Recognition of a Vibrio ASCH domain by a minibinder

A phenylalanine projected from a helix of the target, an ASCH domain-containing protein from Vibrio, beside a strand bearing a glutamate and several hydrophobic side chains. A 75-residue minibinder was modelled against this site and mutated. The structures were computer models, and every effect on binding was predicted from them, not measured.

Target sequence: MQEIPFTPSNYQKLFKDERSTIRLGERSYYKGEVLLTCRSLELSFISTIREVEITTFGKLDDIHAAMEGFSNLSELKEELRLLYRTEITSADTVTIAYFGES

Starting binder sequence: QSASEIEITSSRERSLDGRAEALVIVRRRRDGEVLAEGRFVLMDAADPEIEARYRRVEAFARANPEEILRAFARQ

This is the structural model for those sequences.
């Protein structure tokens, strides 16, 4: 079973508004069961990836931000830059996994 | 549904693959109807800390009933 790790704050968002996760790079996620894990909280629950989207950082929009549980695109982009501690450009690849049943 | 209208129950189970899991069920308190359910993995079934992992999951779910319902209803 594929596994996606989360920080504690991002893991808590899964229980509020977050219906997707965005990761830097081209990831090998696929439709099906997934283990959503926060190692520091020692919690791992089984969810489902219903869709995988590969796109670029520059193509992210407010809909992507809302699905990730953010109020707007600027907040999403700021969080991604803080999380990876690297310069992220518009051309950088991102992978989006969408959770839940359609 | 509010926390006062729902009840969290949990049990230790084993998947068909032999993985140790905690089944968490969200029920409506008035009639017991299952509103949602989900599964946490308790790691390797041979883990000597398995009971502590189960209690942690149970505590998390009971402390966050509306959040658990929201997350698992979307599954």
């Amino acid at each position: 079973m594929q596994e996606i790790p989360f920080t504690p704050s991002n893991y808590q968002k899964l229980f509020k508004d977050e219906r997707s996760t965005i990761r830097l790079g081209e990831r090998s996620y696929y439709k099906g069961e997934v283990l959503l894990t926060c190692r520091s909280l020692e919690l791992s629950f089984i969810s489902t990836i219903r869709e995988v989207e590969i796109t670029t950082f520059g193509k992210l929009d407010d809909i992507h931000a809302a699905m990730e549980g953010f109020s707007n695109l600027s907040e999403l982009k700021e969080e991604l830059r803080l999380l990876y501690r690297t310069e992220i450009t518009s051309a950088d690849t991102v992978t989006i996994a969408y959770f839940g049943e359609s | 549904q509010s926390a006062s209208e729902i009840e969290i129950t949990s049990s230790r189970e084993r998947s068909l693959d032999g993985r140790a899991e905690a089944l968490v069920i969200v029920r409506r308190r008035r009639d017991g109807e299952v509103l949602a359910e989900g599964r946490f993995v308790l790691m390797d079934a041979a883990d000597p800390e398995i009971e502590a992992r189960y209690r942690r999951v149970e505590a998390f779910a009971r402390a966050n009933p509306e959040e658990i319902l929201r997350a698992f209803a979307r599954q």

The binder's third strand paired with the target's strand, while its helices faced target Phe15 and Glu42. Each design was made from the baseline, the best design so far, and compared with it.

The first design combined Val41 to Ile, Arg70 to Leu and Gln75 to Asn. Val41 had rested on target Leu35 and Ile46 and paired with the Ser44 backbone, Arg70 had lain against target Lys16, and Gln75 had hydrogen-bonded to target Ser47. Predicted binding dropped sharply. No reliable pose emerged, and no single mutation could be blamed.

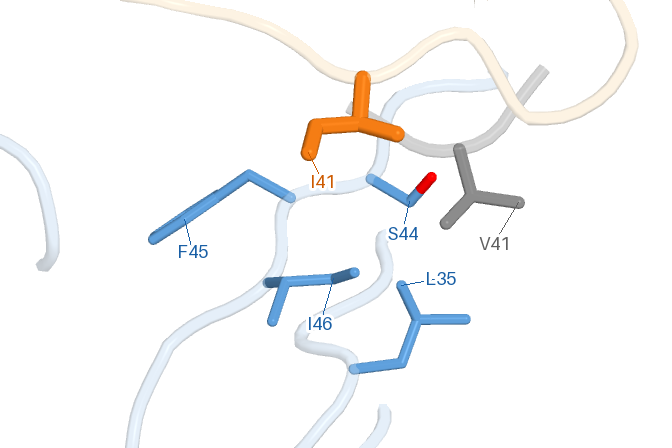
Val41 to Ile near target Leu35, Ser44 and Ile46, with the old side chain gray, the new one orange and target residues blue. Each close-up shows one of several predicted models, with close polar atoms joined by dashes; some don't hold up in repeat predictions, and the text doesn't count them.

Arg56 to Met replaced a helical residue that lay against target Glu42 and formed a salt bridge with it. With this mutation, predicted affinity fell steeply. The binder's placement became uncertain, probably because methionine kept much of the length but none of the charge.

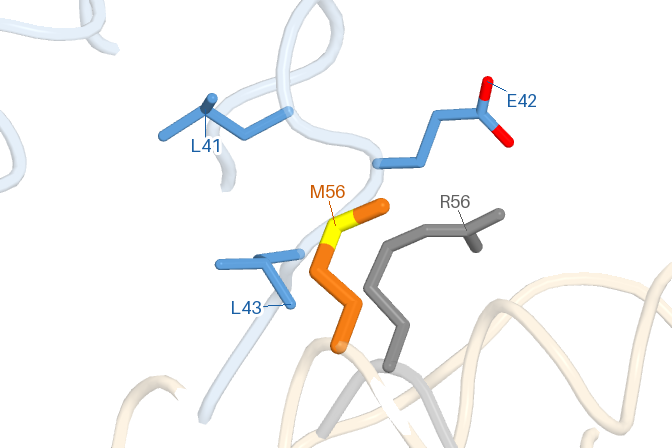
Arg56 to Met near target Leu41, Glu42 and Leu43.

Arg53 to His, a turn away, altered a residue that only grazed target Glu42. It severely impaired predicted binding. The model found no dependable pose, a larger effect than so faint a contact explained.

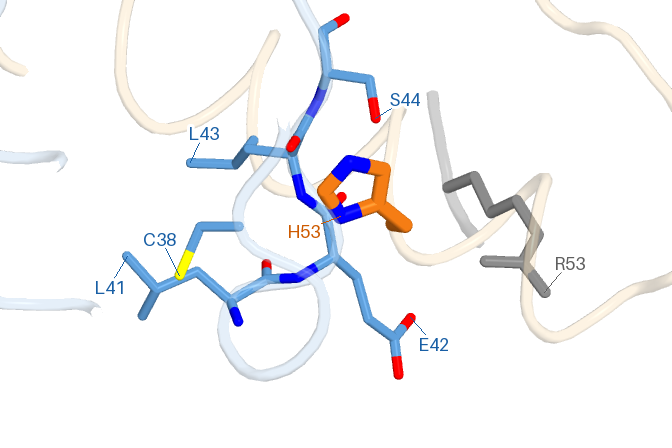
Arg53 to His, overlaid on the earlier pose, near target Leu41, Glu42 and Leu43.

Phe40 to Tyr, Glu67 to Trp and Gln75 to Ser came together. Phe40 had covered target Leu43, Ser44 and Phe45, Glu67 had touched target Phe15, and Gln75 had bonded to target Ser47. Computed binding was far down, with no trustworthy pose. Crowding or a shortened reach could have been responsible.

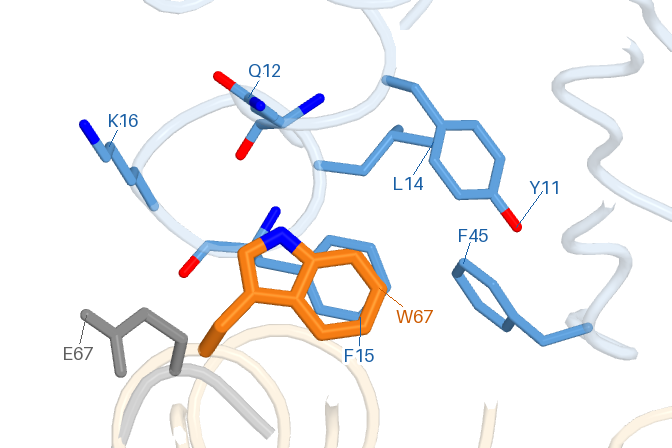
Glu67 to Trp, overlaid on the earlier pose, near target Tyr11, Phe15 and Phe45.

The next design carried Ser10 to Val, Ala52 to Arg and Arg70 to Asn. Of the old residues, only Arg70 had a steady target contact, with Lys16. Predicted affinity rose greatly, and this became the baseline. Arg52 formed a salt bridge with target Glu42, Asn70 brushed target Phe15 and Lys16, Phe40 reached target Phe15, and Val10 made no lasting contact. The added ion pair and the removal of a positive charge beside lysine were both plausible contributors.

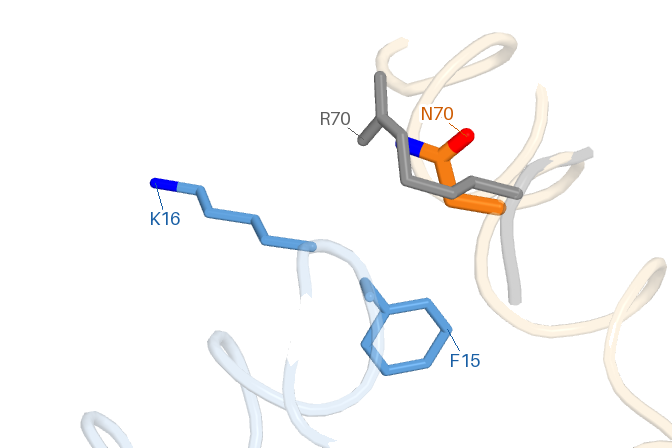
Arg70 to Asn beside target Phe15 and Lys16.

Arg39 to Met, Arg52 to Asn and Arg74 to Asp removed a residue paired with the target Ile46 backbone, a partner of target Glu42, and a like charge near target Arg19, respectively. The set greatly weakened predicted binding and left the pose unresolved. Any relief of repulsion was apparently outweighed, perhaps by the lost salt bridge.

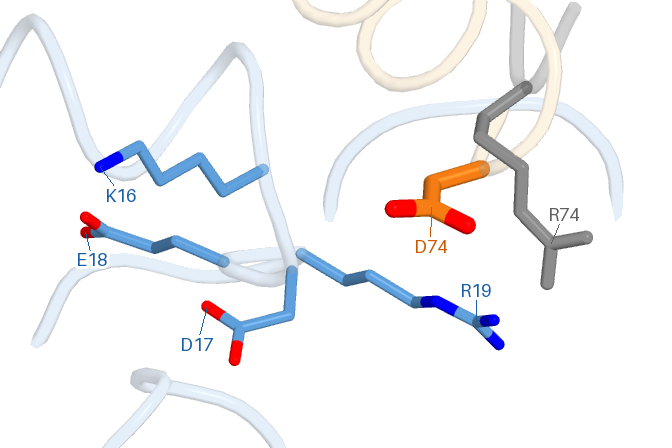
Arg74 to Asp, overlaid on the earlier pose, near target Lys16, Asp17, Glu18 and Arg19.

Phe40 to Ser and Phe60 to His were joined by Gln75 to Lys. Both rings had pressed on target Phe15 and Leu43, Phe40 also on Phe45, while Gln75 had bonded to target Ser47. Modelled binding went far down, and no credible pose remained. Polar replacements probably suited this hydrophobic patch poorly, although none was tested alone.

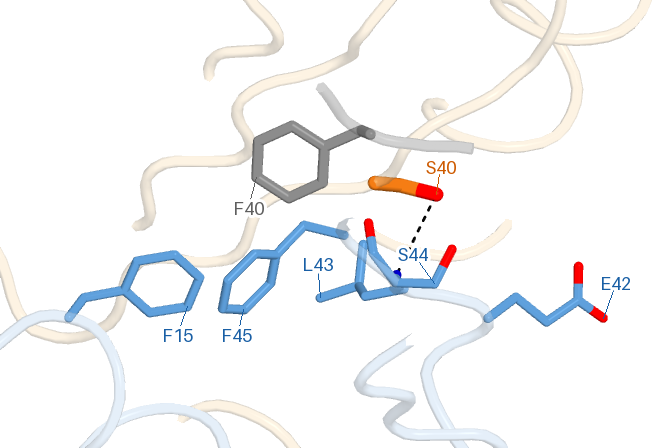
Phe40 to Ser near target Phe15, Leu43 and Phe45.

Arg52 to Tyr changed only a salt-bridge partner of target Glu42. With it, expected affinity fell a long way. Tyrosine made no steady contact, suggesting that the position needed charge and that bulk was no substitute.

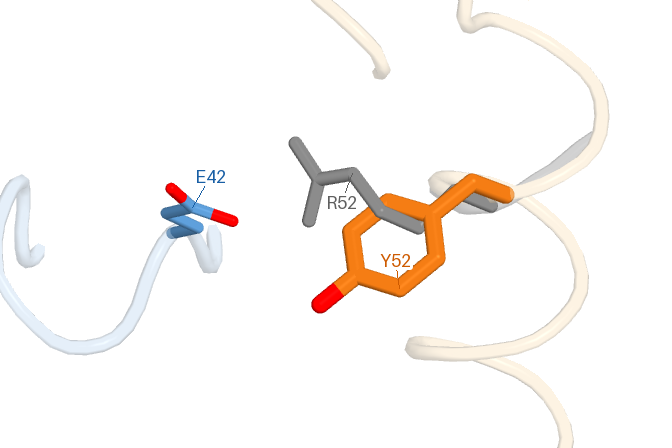
Arg52 to Tyr near target Glu42.

Arg19 to Phe, Arg53 to Lys and Phe60 to Tyr followed. Binder Arg19 had skimmed target Met1 and Ile46, Arg53 had skimmed target Glu42, and Phe60 had sat on target Phe15 and Leu43. The combination badly impaired predicted binding, and the pose was indeterminate. A hydroxyl in the hydrophobic patch was one possible cause.

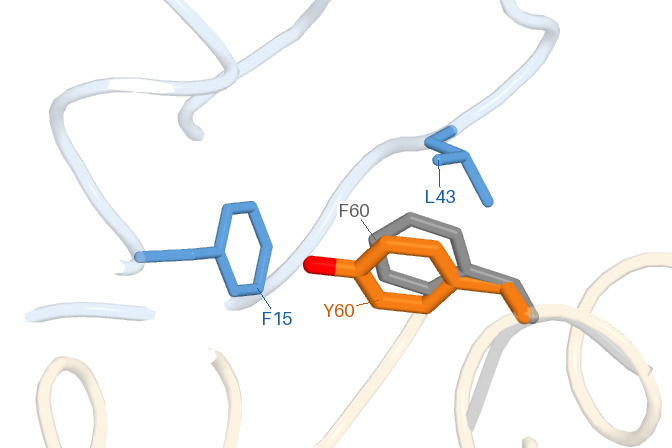
Phe60 to Tyr, overlaid on the earlier pose, near target Phe15 and Leu43.

Glu67 to Phe put a ring where the binder's second helix touched target Phe15. Predicted binding was sharply down. The ring met target Tyr11, Gln12 and Phe45, but the pose shifted. Although Asn70 settled against target Phe15 and Ala71 against Phe45, binder Phe40, Phe60 and Ile68 all left Phe15. The new packing seemingly displaced a better arrangement.

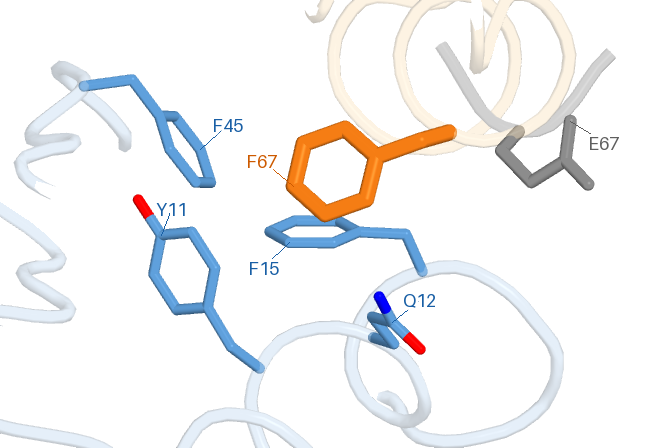
Glu67 to Phe among target Tyr11, Gln12, Phe15 and Phe45.

Ile6 to Leu altered a first-strand residue with no stable target contact. Predicted affinity stayed about where it was. Leucine also remained clear of the target, as expected of a conservative exchange outside the interface.

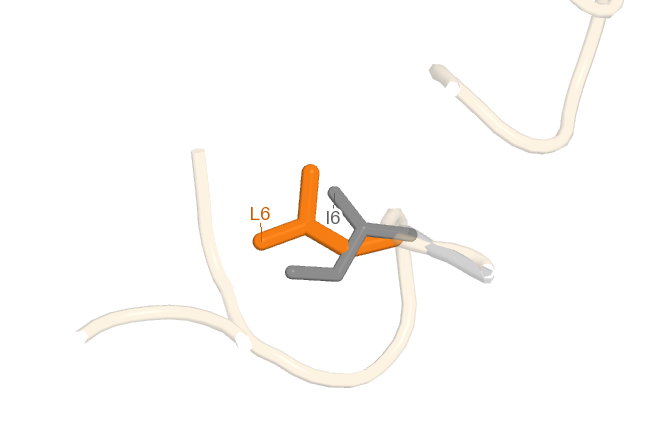
Ile6 to Leu, with no target residue close enough to draw.

Glu66 to Leu changed a second-helix residue that likewise lacked a steady partner. It improved predicted binding and joined the baseline. Leucine gained no contact and Phe40 lost target Phe15, so the contacts did not explain the gain. In this model, Arg53 formed a salt bridge with target Glu42, and Asn70 hydrogen-bonded to the backbone of target Phe15 and Lys16.

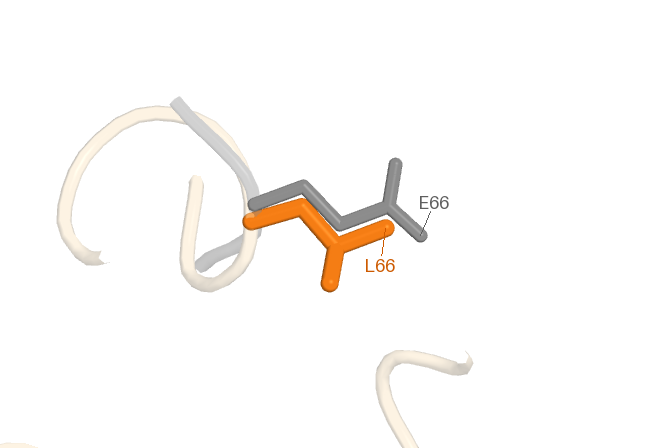
Glu66 to Leu, with no target residue within drawing range.

Ile6 to Leu, Asp47 to Pro and Arg53 to His were then combined. Only Arg53 had engaged the target, through Glu42. Computed binding was down. None of the new residues held a contact, and the lost salt bridge may have outweighed added packing of Phe40 on target Phe15 and Ser44 and of Arg56 on target Leu43.

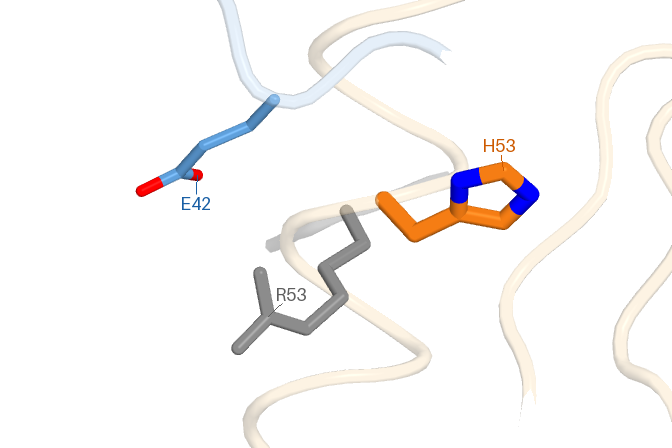
Arg53 to His near target Glu42.

Asp47 to Pro alone changed a loop residue outside the interface. With it, predicted affinity declined. Proline made no contact, and Phe40 gained target Ser44, but Arg56 lost a hydrogen bond to the target Leu41 backbone. Proline may have constrained the loop leading into the first helix.

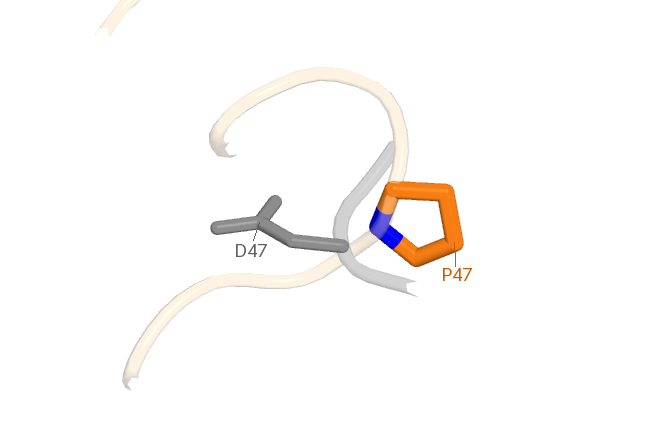
Asp47 to Pro, with no target residue near enough to show.

Arg53 to His alone removed a salt bridge to target Glu42. It weakened predicted binding, less drastically than in the starting design. Histidine, shorter and mostly neutral, merely grazed the glutamate, and Phe40 regaining target Phe15 apparently did not compensate.

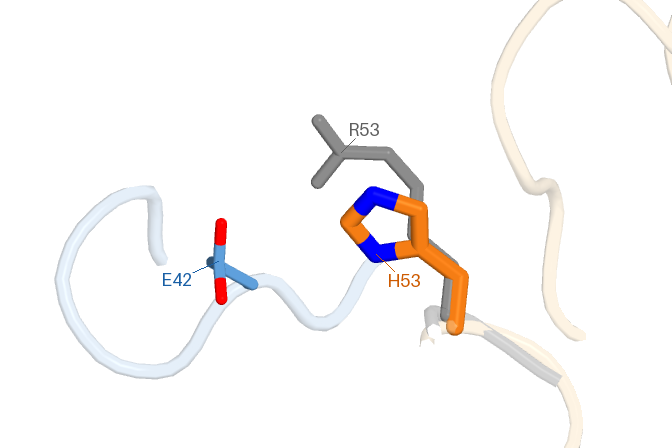
Arg53 to His beside target Glu42.

Ile6 to Leu and Ala20 to Ser, both at positions without steady contacts, next accompanied Arg53 to His at the target Glu42 salt bridge. Predicted binding was essentially flat. His53 hardly reached Glu42, Asn70 lost its hydrogen bonds to the target backbone, and Phe40 gained target Phe15 and Ser44. Neither Leu6 nor Ser20 engaged the target, so any compensation was presumably indirect.

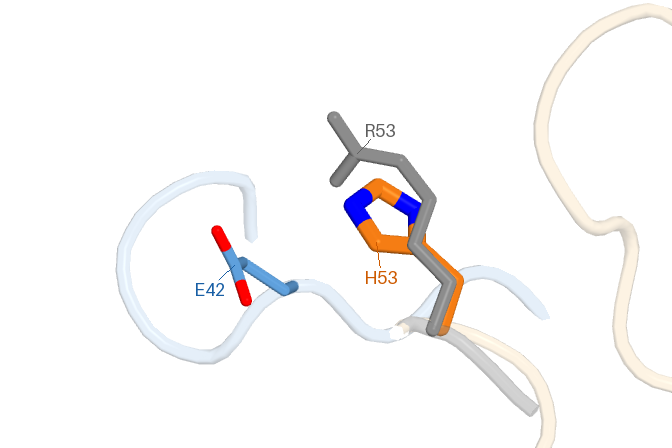
Arg53 to His and the neighboring target Glu42.

Phe72 to Lys replaced a ring resting on target Phe45. With this mutation, modelled affinity fell heavily. Lysine still touched Phe45 and hydrogen-bonded to the target Ile46 backbone, while Asn70 lost its bond to target Phe15. A flexible, charged chain was probably a poor substitute for aromatic packing.

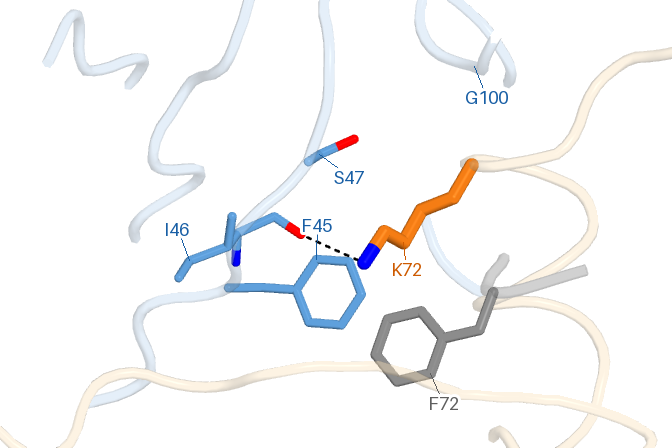
Phe72 to Lys, with the old binder overlaid on the new pose, near target Phe45, Ile46 and Ser47.

Ala20 to Ser and Pro48 to Ala, neither at a contact position, were combined with Arg53 to His, again removing a partner of target Glu42. The set scarcely moved predicted binding. His53 only brushed Glu42, Phe40 gained target Ser44, and Arg56 lost its bond to target Leu41. Ser20 appeared in both designs that tolerated His53, but was never tested alone.

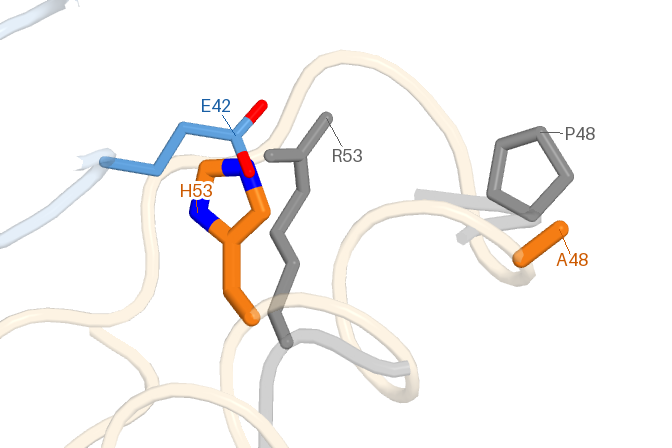
Arg53 to His and Pro48 to Ala, shown with target Glu42.

The best design carried Ser10 to Val, Ala52 to Arg, Glu66 to Leu and Arg70 to Asn. Its interface was confidently modelled, and its predicted binding far exceeded that of the start.

Final binder sequence: QSASEIEITVSRERSLDGRAEALVIVRRRRDGEVLAEGRFVLMDAADPEIERRYRRVEAFARANPLEILNAFARQ

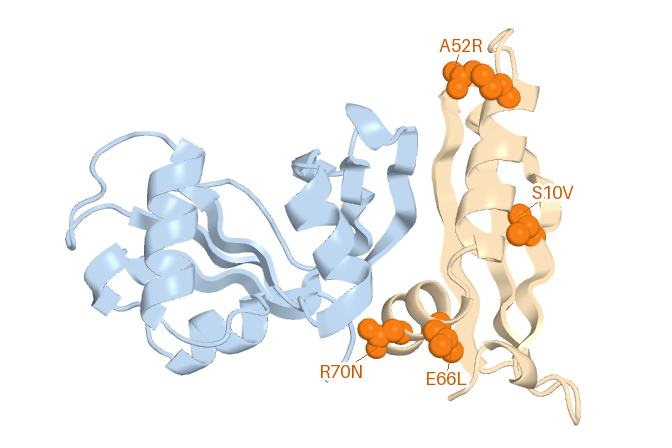
The final complex, with the target pale blue, the binder pale orange and the mutated side chains as orange spheres.

The predictions favored positive side chains around target Glu42, with arginine at binder positions 52 and 56 and, less strictly, 53. They also favored hydrophobic cover for target Phe15, Leu43 and Phe45, supplied by binder Phe40, Phe60, Ile68, Ala71 and Phe72, although only Phe72 was tested singly. Binder Arg39 and Val41 maintained the strand pairing, while Asn70, Arg74 and Gln75 supplied hydrogen bonds to the target's Leu14 to Lys16 backbone, Glu101 backbone and Ser47. Leucine was preferred to glutamate at binder position 66, for no evident reason. The predictions argued against removing charge near target Glu42, putting polar side chains on the hydrophobic patch, and introducing a bulky ring at binder position 67 or proline at 47.